# Substitutions in a minibinder against the sulfur relay protein TusB

The target was TusB from Gammaproteobacteria: MSTLHIVNKPRQAMELCIRAVASGDTVLLIEDAVYELMSSAQRLNVLPGGCSVCVMDMDAKARGVEVSAPFEVIDYNRFVSLCVDDDKILSWF

The starting binder had 86 residues: SKEMEARLQKRVDELFEKKGGASTPKEKEELKESLKKILNKIKDKKGLSDKKIDSIAEAQVKVFVRPPPEAKLEFLHDILLYVEQN

Here is the predicted structure of the unmutated complex.
């Protein structure tokens, strides 16, 4: 069972999400949550191995946040595929 | 193809106009129902339950309502494109 976690705010929402992430899950950063990539993505370093972190391209570009490996930049088509392919979807707003 | 893109663009415009960019609770619910109908087209191929389709549509509406209008149109386009391709 895999879960897609959608996070739209940094700090508190991200902390709550991190506690729920399991290996094989996907974390998608949208809106202000893309700022979690700044400062060497420090908060994300504790995620379990085997999970993926994706970033909504539109939101990163709008905020001037540069996205580099290992984080995947996605569009809305890829977002739809993630929603379909993961078993569950949780929103941390 | 050019013909497919024209059909998608027409459908995108129709959804956006009718749902008012999903600004009100009513428009959000109408958009969710439209998305569920669209996703139903791939239900059997992707092995999706009705519960899963509801969950996908709910998540998509929550994300759809936040960006500026250009991104909303791109979002609708990408959903329709995904369904057309699958």
């Amino acid at each position: 069972m895999s879960t897609l976690h959608i996070v739209n705010k940094p700090r508190q929402a991200m902390e709550l999400c991190i506690r729920a992430v399991a290996s094989g899950d996907t974390v998608l950063l949208i809106e202000d949550a893309v700022y979690e990539l700044m400062s060497s993505a420090q908060r994300l370093n504790v995620l379990p191995g085997g999970c993926s972190v994706c970033v909504m391209d539109m939101d990163a570009k709008a905020r001037g946040v540069e996205v580099s490996a290992p984080f995947e930049v996605i569009d809305y088509n890829r977002f739809v595929s993630l929603c379909v392919d993961d078993d569950k979807i949780l929103s941390w707003f | 193809s050019k013909e497919m893109e024209a059909r998608l663009q027409k459908r995108v415009d129709e959804l956006f106009e009718k749902k008012g960019g999903a600004s009100t609770p009513k428009e959000k619910e109408e958009l969710k129902e439209s998305l569920k109908k669209i996703l139903n087209k791939i239900k059997d191929k992707k092995g999706l339950s009705d519960k899963k389709i509801d969950s996908i549509a709910e998540a998509q509406v929550k994300v759809f309502v936040r960006p500026p209008p250009e991104a909303k149109l791109e979002f609708l386009h990408d959903i329709l494109l995904y369904v057309e391709q699958n």

The site centered on a TusB helix bearing Tyr76, Asn77, Phe79, Val80, Cys83 and Val84. Around this largely nonpolar surface lay the target's Ile89 and Ser91 on a strand, Glu31 and Phe93 in loops, and Met58. The binder met it mainly with helices 3 and 4. All structures and binding outcomes here were computed, not measured. Each step modified the best design so far, called the reference, beginning with the starting binder.

Step 1. Binder lysine 52 was changed to asparagine and aspartate 78 to valine. Lys52, in helix 3, had hydrogen-bonded to the target backbone at Cys83 and Asp86, and Asp78, in helix 4, at Tyr76 and Asn77. Once these substitutions were introduced, the predicted interaction weakened greatly. No reliable binding arrangement emerged, perhaps because valine's side chain cannot hydrogen-bond and asparagine lacks lysine's reach.

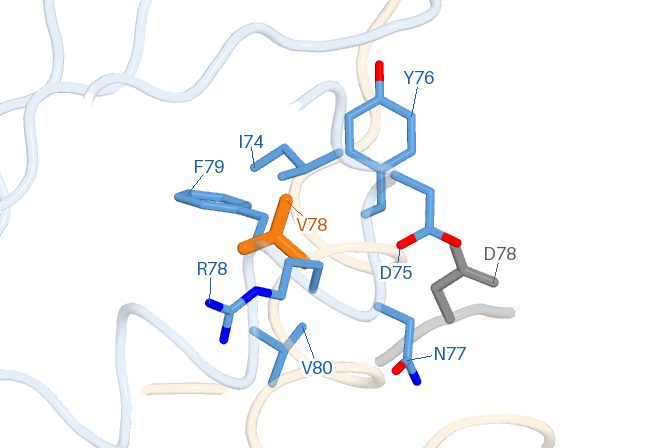
Aspartate 78 to valine, overlaid on the reference pose near target Tyr76 and Asn77, with the old side chain gray, the new one orange and target residues blue. Here and below, any dashes link polar atoms that lie close in one sampled model; the text goes by what most predictions agree on, which may be fewer bonds.

Step 2. Binder alanine 59 was changed to methionine and glutamine 85 to glycine. Ala59, in helix 3, had rested against target Ile89, while Gln85 had grazed target Asn77. Under this pair, predicted affinity moved downward. Met59 reached target Ile6 and Ser91 as well as Ile89, so wider contact was no guarantee of improvement. Methionine may have crowded the strand, or glycine may have loosened the end of helix 4.

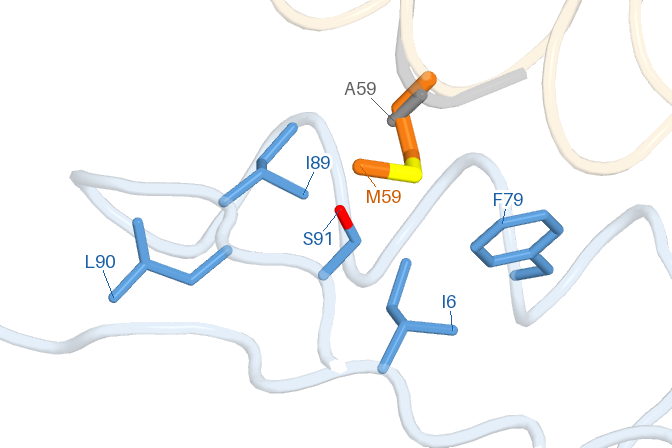
Alanine 59 to methionine, with target Ile6, Ile89 and Ser91.

Step 3. In binder helix 4, alanine 71 was changed to leucine and phenylalanine 75 to valine. Ala71 had touched target Met58, and Phe75 target Tyr76 and Phe79. The result was predicted to be a much looser binder than the reference. It could not be placed with confidence. A short, branched valine may have served the aromatic pair poorly, or leucine may have needed too much room.

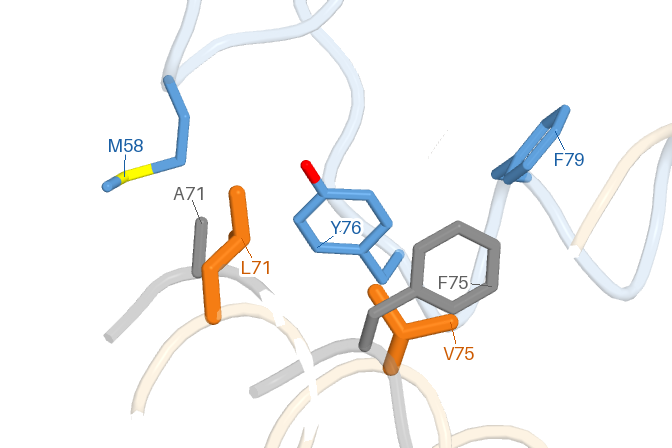
Phenylalanine 75 to valine and alanine 71 to leucine, with target Met58, Tyr76 and Phe79.

Step 4. In the same helix, glutamate 74 was changed to arginine and tyrosine 82 to serine. Glu74 had lain against target Tyr76, and Tyr82 had covered target Val80, Ser81 and Val84. In short, much worse binding was expected. The complex was too uncertain to interpret, although losing a broad ring over the valines and reversing a charge were both plausible costs.

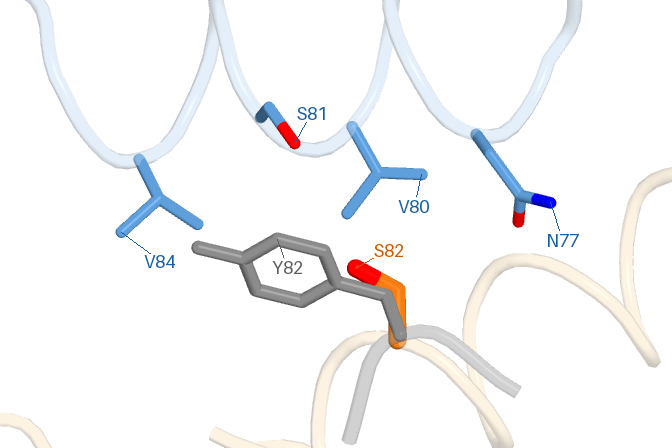
Tyrosine 82 to serine, with target Val80, Ser81 and Val84.

Step 5. Binder leucine 8 was changed to arginine and phenylalanine 75 to histidine. Leu8, in helix 1, had made no lasting target contact, whereas Phe75 had met target Tyr76 and Phe79. Once both were introduced, the predicted interaction strengthened greatly, and this variant became the reference. His75 kept the same aromatic partners, and Arg8 stayed off the interface. The contacts did not explain the gain. A smaller, polar ring may have fitted better, or arginine may have favored the binder's own fold.

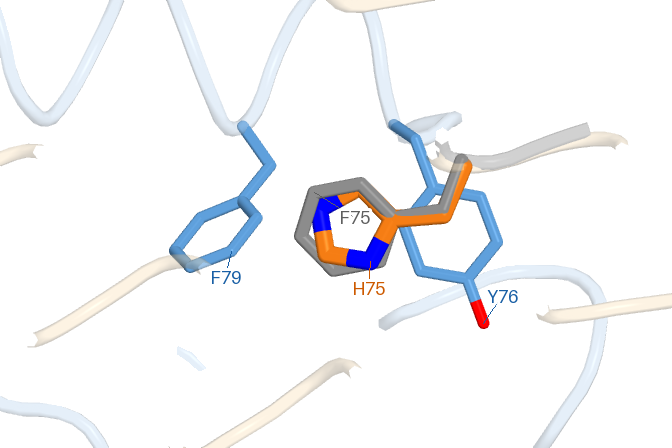
Phenylalanine 75 to histidine, with target Tyr76 and Phe79.

Step 6. Binder lysine 46, in helix 2, was changed to threonine and alanine 59 to aspartate. They had touched target Val84 and Ile89, respectively. Under these substitutions, computed affinity fell steeply. No dependable pose was found. Placing a carboxylate against nonpolar Ile89 was probably costly, and threonine may have been too short to reach Val84.

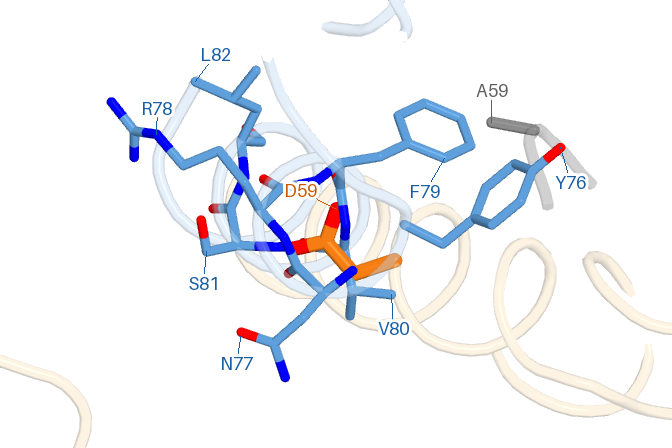
Alanine 59 to aspartate, overlaid on the reference pose, with target Tyr76 through Leu82.

Step 7. Binder leucine 48 was changed to histidine and histidine 75 back to phenylalanine. Leu48, in a loop, had brushed target Val84, and His75 had met target Tyr76 and Phe79. The variant was modelled as a far looser binder than the reference. His48 hydrogen-bonded to the Val84 backbone and Phe75 kept both aromatic partners, but binder Asp78 lost its bond to the Tyr76 backbone, and binder Val63 left target Ile30. Since Arg8 remained, the result suggested that His75 mattered, although His48 could also have been responsible.

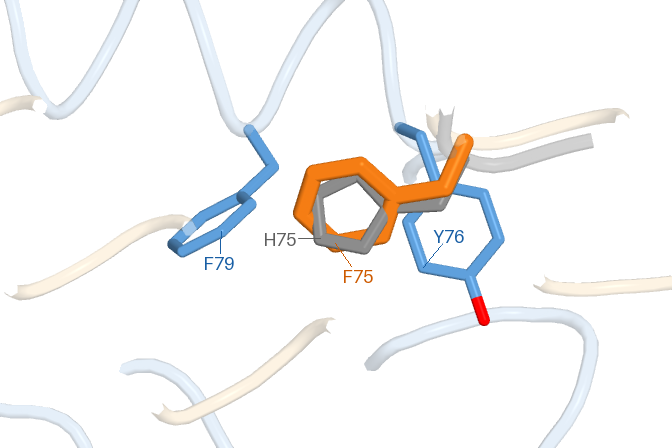
Histidine 75 to phenylalanine, with target Tyr76 and Phe79.

Step 8. Binder lysine 37, off the interface in helix 2, was changed to glutamate, and histidine 75, against the target's aromatic pair, to methionine. The forecast, briefly, was worse binding. Glu37 made no lasting target contact and Met75 still touched both rings, but the same Asp78 and Val63 contacts disappeared as in step 7. Histidine may therefore have helped to seat the surrounding interface.

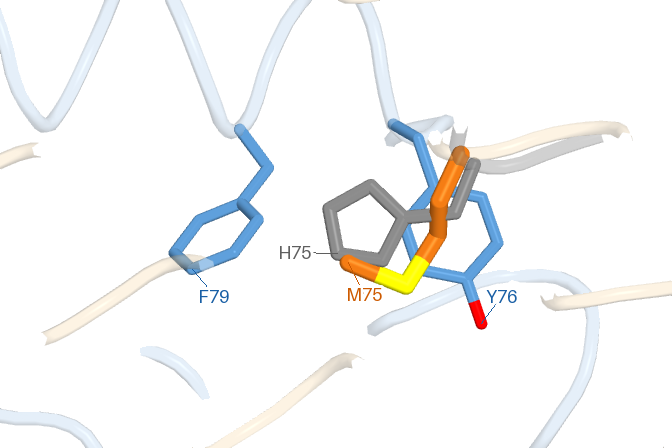
Histidine 75 to methionine, with target Tyr76 and Phe79.

Step 9. Binder serine 55 was changed to isoleucine, glutamine 60 to tryptophan and arginine 66 to asparagine. From helix 3, Ser55 had grazed target Ile89 and Gln60 had touched target Phe79, while loop residue Arg66 had formed a salt bridge with target Glu31. With these in place, the predicted interaction weakened sharply. Ile55 settled against Ile89, and Trp60 covered target Phe79, Val80 and Cys83, but Asn66 scarcely reached Glu31, and binder Lys52 lost its bond to Cys83. Added bulk may have shifted helix 3, and the missing salt bridge may have contributed.

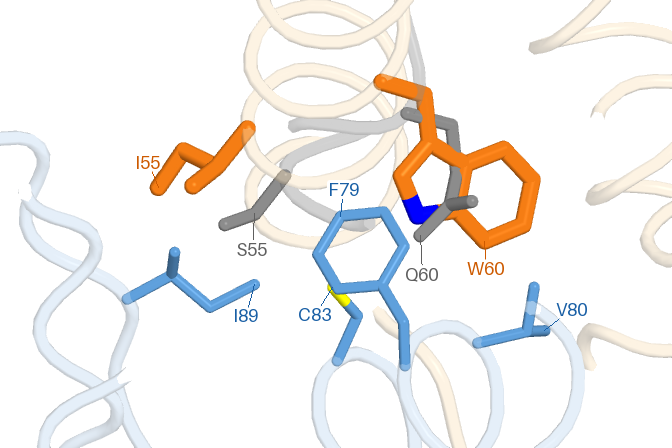
Glutamine 60 to tryptophan and serine 55 to isoleucine, with target Phe79, Val80, Cys83 and Ile89.

Step 10. Binder leucine 48 was changed to methionine, leucine 81 to phenylalanine and glutamine 85 to glycine. Leu48 had only brushed target Val84, and the others target Asn77. Under these substitutions, predicted affinity hardly moved, and the reference was retained. Met48 pressed more fully against Val84, Phe81 remained marginal and Gly85 made no lasting contact. These peripheral positions seemed tolerant, which made Met59 the likelier cause of the loss in step 2.

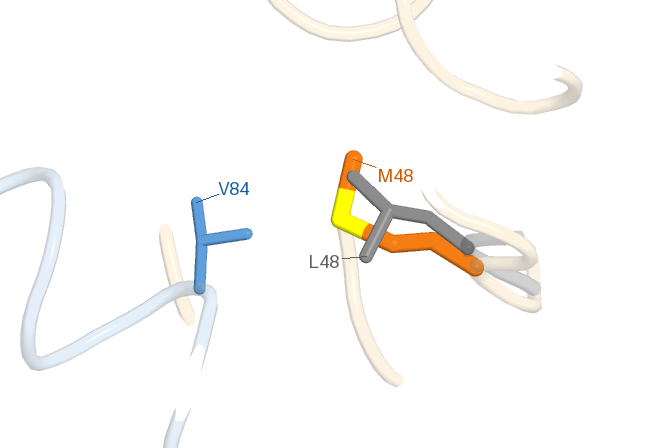
Leucine 48 to methionine, with target Val84.

Step 11. Binder arginine 66 was changed to tyrosine and aspartate 78 to serine. Arg66 had paired with target Glu31, and Asp78 had bonded to the target backbone close to the negatively charged target Asp75. The result was predicted to bind about as tightly as the reference, which was kept. Tyr66 lay against target Glu31 and Phe93, and Ser78 touched target Tyr76 and Asn77 without the hydrogen bonds. New ring packing and relief of charge repulsion may have offset the lost polar interactions.

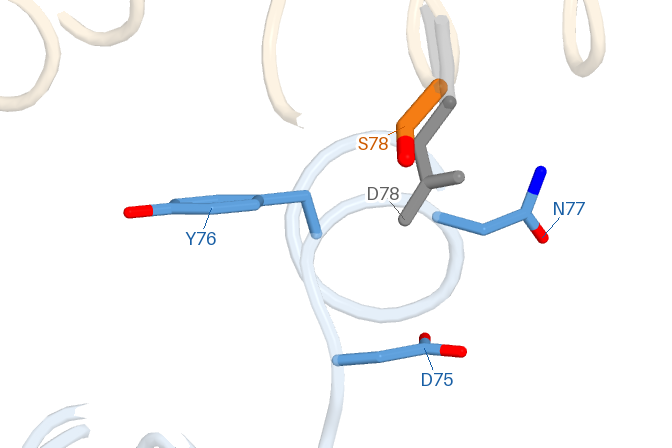
Aspartate 78 to serine, with target Asp75, Tyr76 and Asn77.

Step 12. Binder alanine 59, against target Ile89, was changed to glutamine, and histidine 75, against target Tyr76 and Phe79, to leucine. In brief, far worse binding was predicted. Gln59 added a hydrogen bond to target Ser91, but Leu75 lost Phe79, and the Asp78 and Val63 contacts missing in step 7 vanished again. Crowding at position 59, loss of the ring at 75, or both could have been responsible.

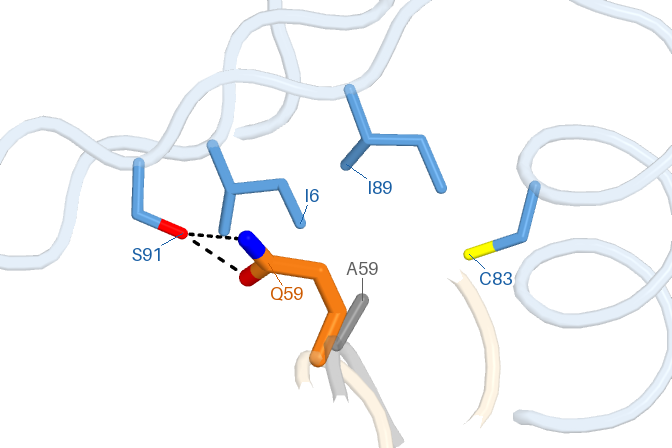
Alanine 59 to glutamine, with target Ile6, Cys83, Ile89 and Ser91.

Step 13. Binder arginine 66, the partner of target Glu31, was changed to tyrosine, and glutamate 74, beside target Tyr76, to leucine. Once they were introduced, the modelled interaction weakened greatly. Leu74 still touched Tyr76, but Tyr66 found no stable partner and binder His75 lost target Phe79. Because Tyr66 had been tolerated in step 11, suspicion fell on Leu74, although neither substitution was tested alone.

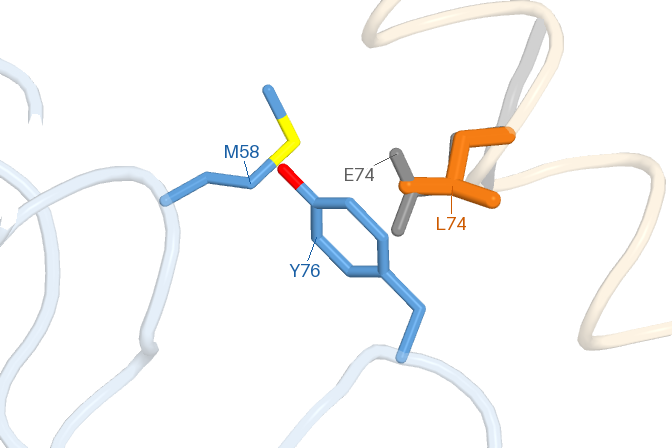
Glutamate 74 to leucine, with target Met58 and Tyr76.

Step 14. Binder isoleucine 56 was changed to tyrosine, proline 67 to phenylalanine and glutamate 74 to tyrosine. Ile56, in helix 3, had sat against target Cys83 and Val84. Glu74 had touched target Tyr76, which loop residue Pro67 only grazed. Under these substitutions, predicted affinity dropped steeply. No trustworthy complex emerged. The large rings may have crowded the interface, or removing proline may have slackened the loop.

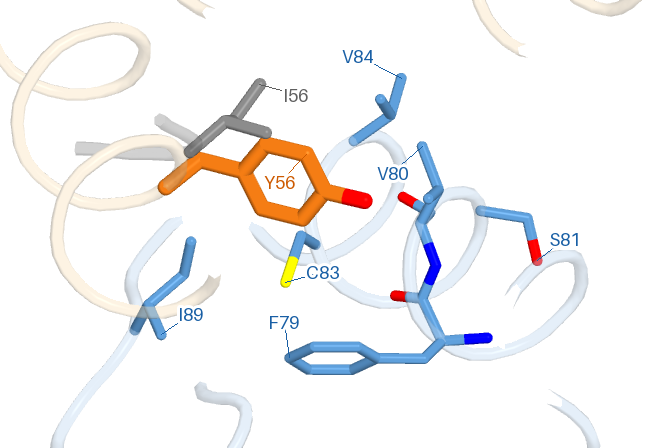
Isoleucine 56 to tyrosine, overlaid on the reference pose near target Cys83, Val84 and Ile89.

Step 15. Binder glutamate 17 was changed to lysine, lysine 19 to phenylalanine and lysine 62 to glutamate. The first two, in helix 1, had made no lasting target contact, while Lys62, in helix 3, had leaned on target Phe93. The result was predicted to be a tighter binder and became the reference. Glu62 kept Phe93 and hydrogen-bonded to target Ser91. Binder Glu70 and Ala71 gained contact with target Met58 and Tyr76, respectively, while binder Ile79 eased away from target Val80. A carboxylate suits a serine hydroxyl, so the new bond plausibly helped, but indirect effects of Lys17 and Phe19 could not be excluded.

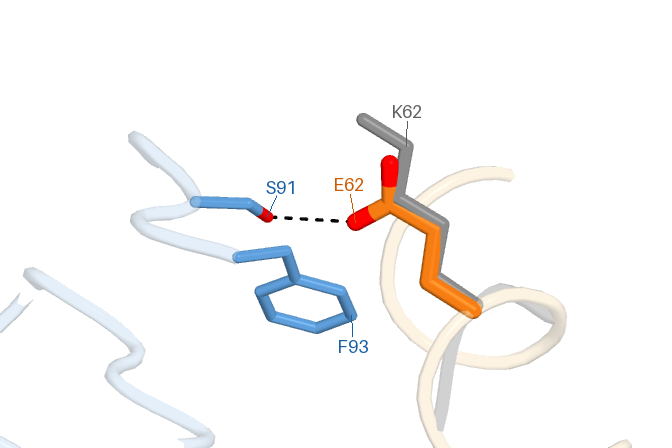
Lysine 62 to glutamate, with target Ser91 and Phe93.

Step 16. Binder glutamate 62 was changed to proline and isoleucine 79 to lysine. Glu62 had engaged target Ser91 and Phe93, and Ile79, in helix 4, had lightly touched target Val80. Put simply, much worse binding was expected. The binder adopted a different pose, in which Pro62 lacked the Ser91 bond and Lys79 met target Tyr35, Met38 and the Arg63 backbone. Proline may have distorted helix 3, and lysine's charge may have been unwelcome near Val80.

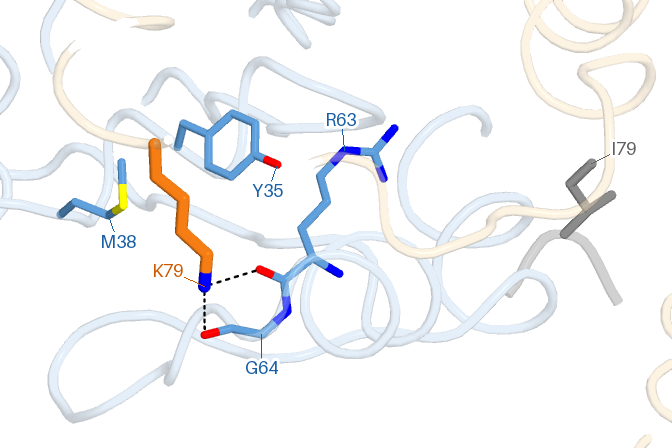
Isoleucine 79 to lysine, with the old binder overlaid on the new pose near target Tyr35, Met38 and Arg63.

The best design came from step 15 and was predicted to bind far better than the start. It carried Arg8 and His75 from step 5, together with Lys17, Phe19 and Glu62.

Its sequence was: SKEMEARRQKRVDELFKKFGGASTPKEKEELKESLKKILNKIKDKKGLSDKKIDSIAEAQVEVFVRPPPEAKLEHLHDILLYVEQN

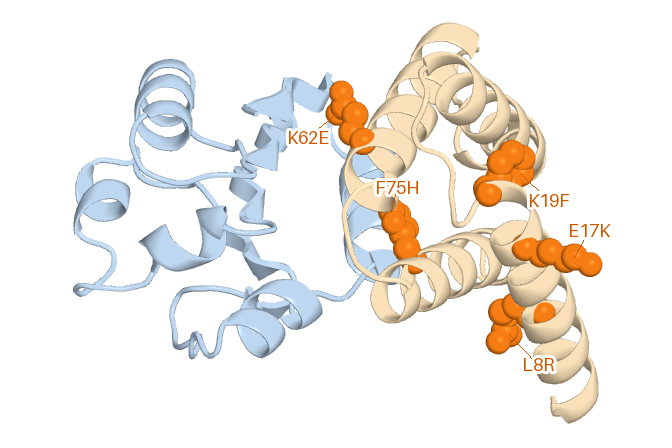
The final complex, with the target pale blue, the binder pale orange and side chains that differ from the start as orange spheres.

The predictions favored a binder that covered the nonpolar TusB helix closely and made polar contacts around it. In helix 4, this meant histidine at 75 against target Tyr76 and Phe79, glutamate at 74 beside Tyr76, and tyrosine at 82 over target Val80 and Val84. Position 78 suited a short polar residue, either aspartate or, alongside Tyr66, serine. In helix 3, the favored designs kept aliphatic Ile56 and Val63 against the target helix and a small Ala59 against target Ile89, with Lys52 bonding to the target backbone and, in the best design, Glu62 to target Ser91. Binder Arg66 paired with target Glu31, although that salt bridge was dispensable in one combination.

The predictions disfavored variants with larger or charged residues at 59, bulky rings at 56 or 60, replacements for Glu74, His75 or Tyr82, or proline at 62 together with lysine at 79. Because every step combined substitutions, each of these preferences remained an inference.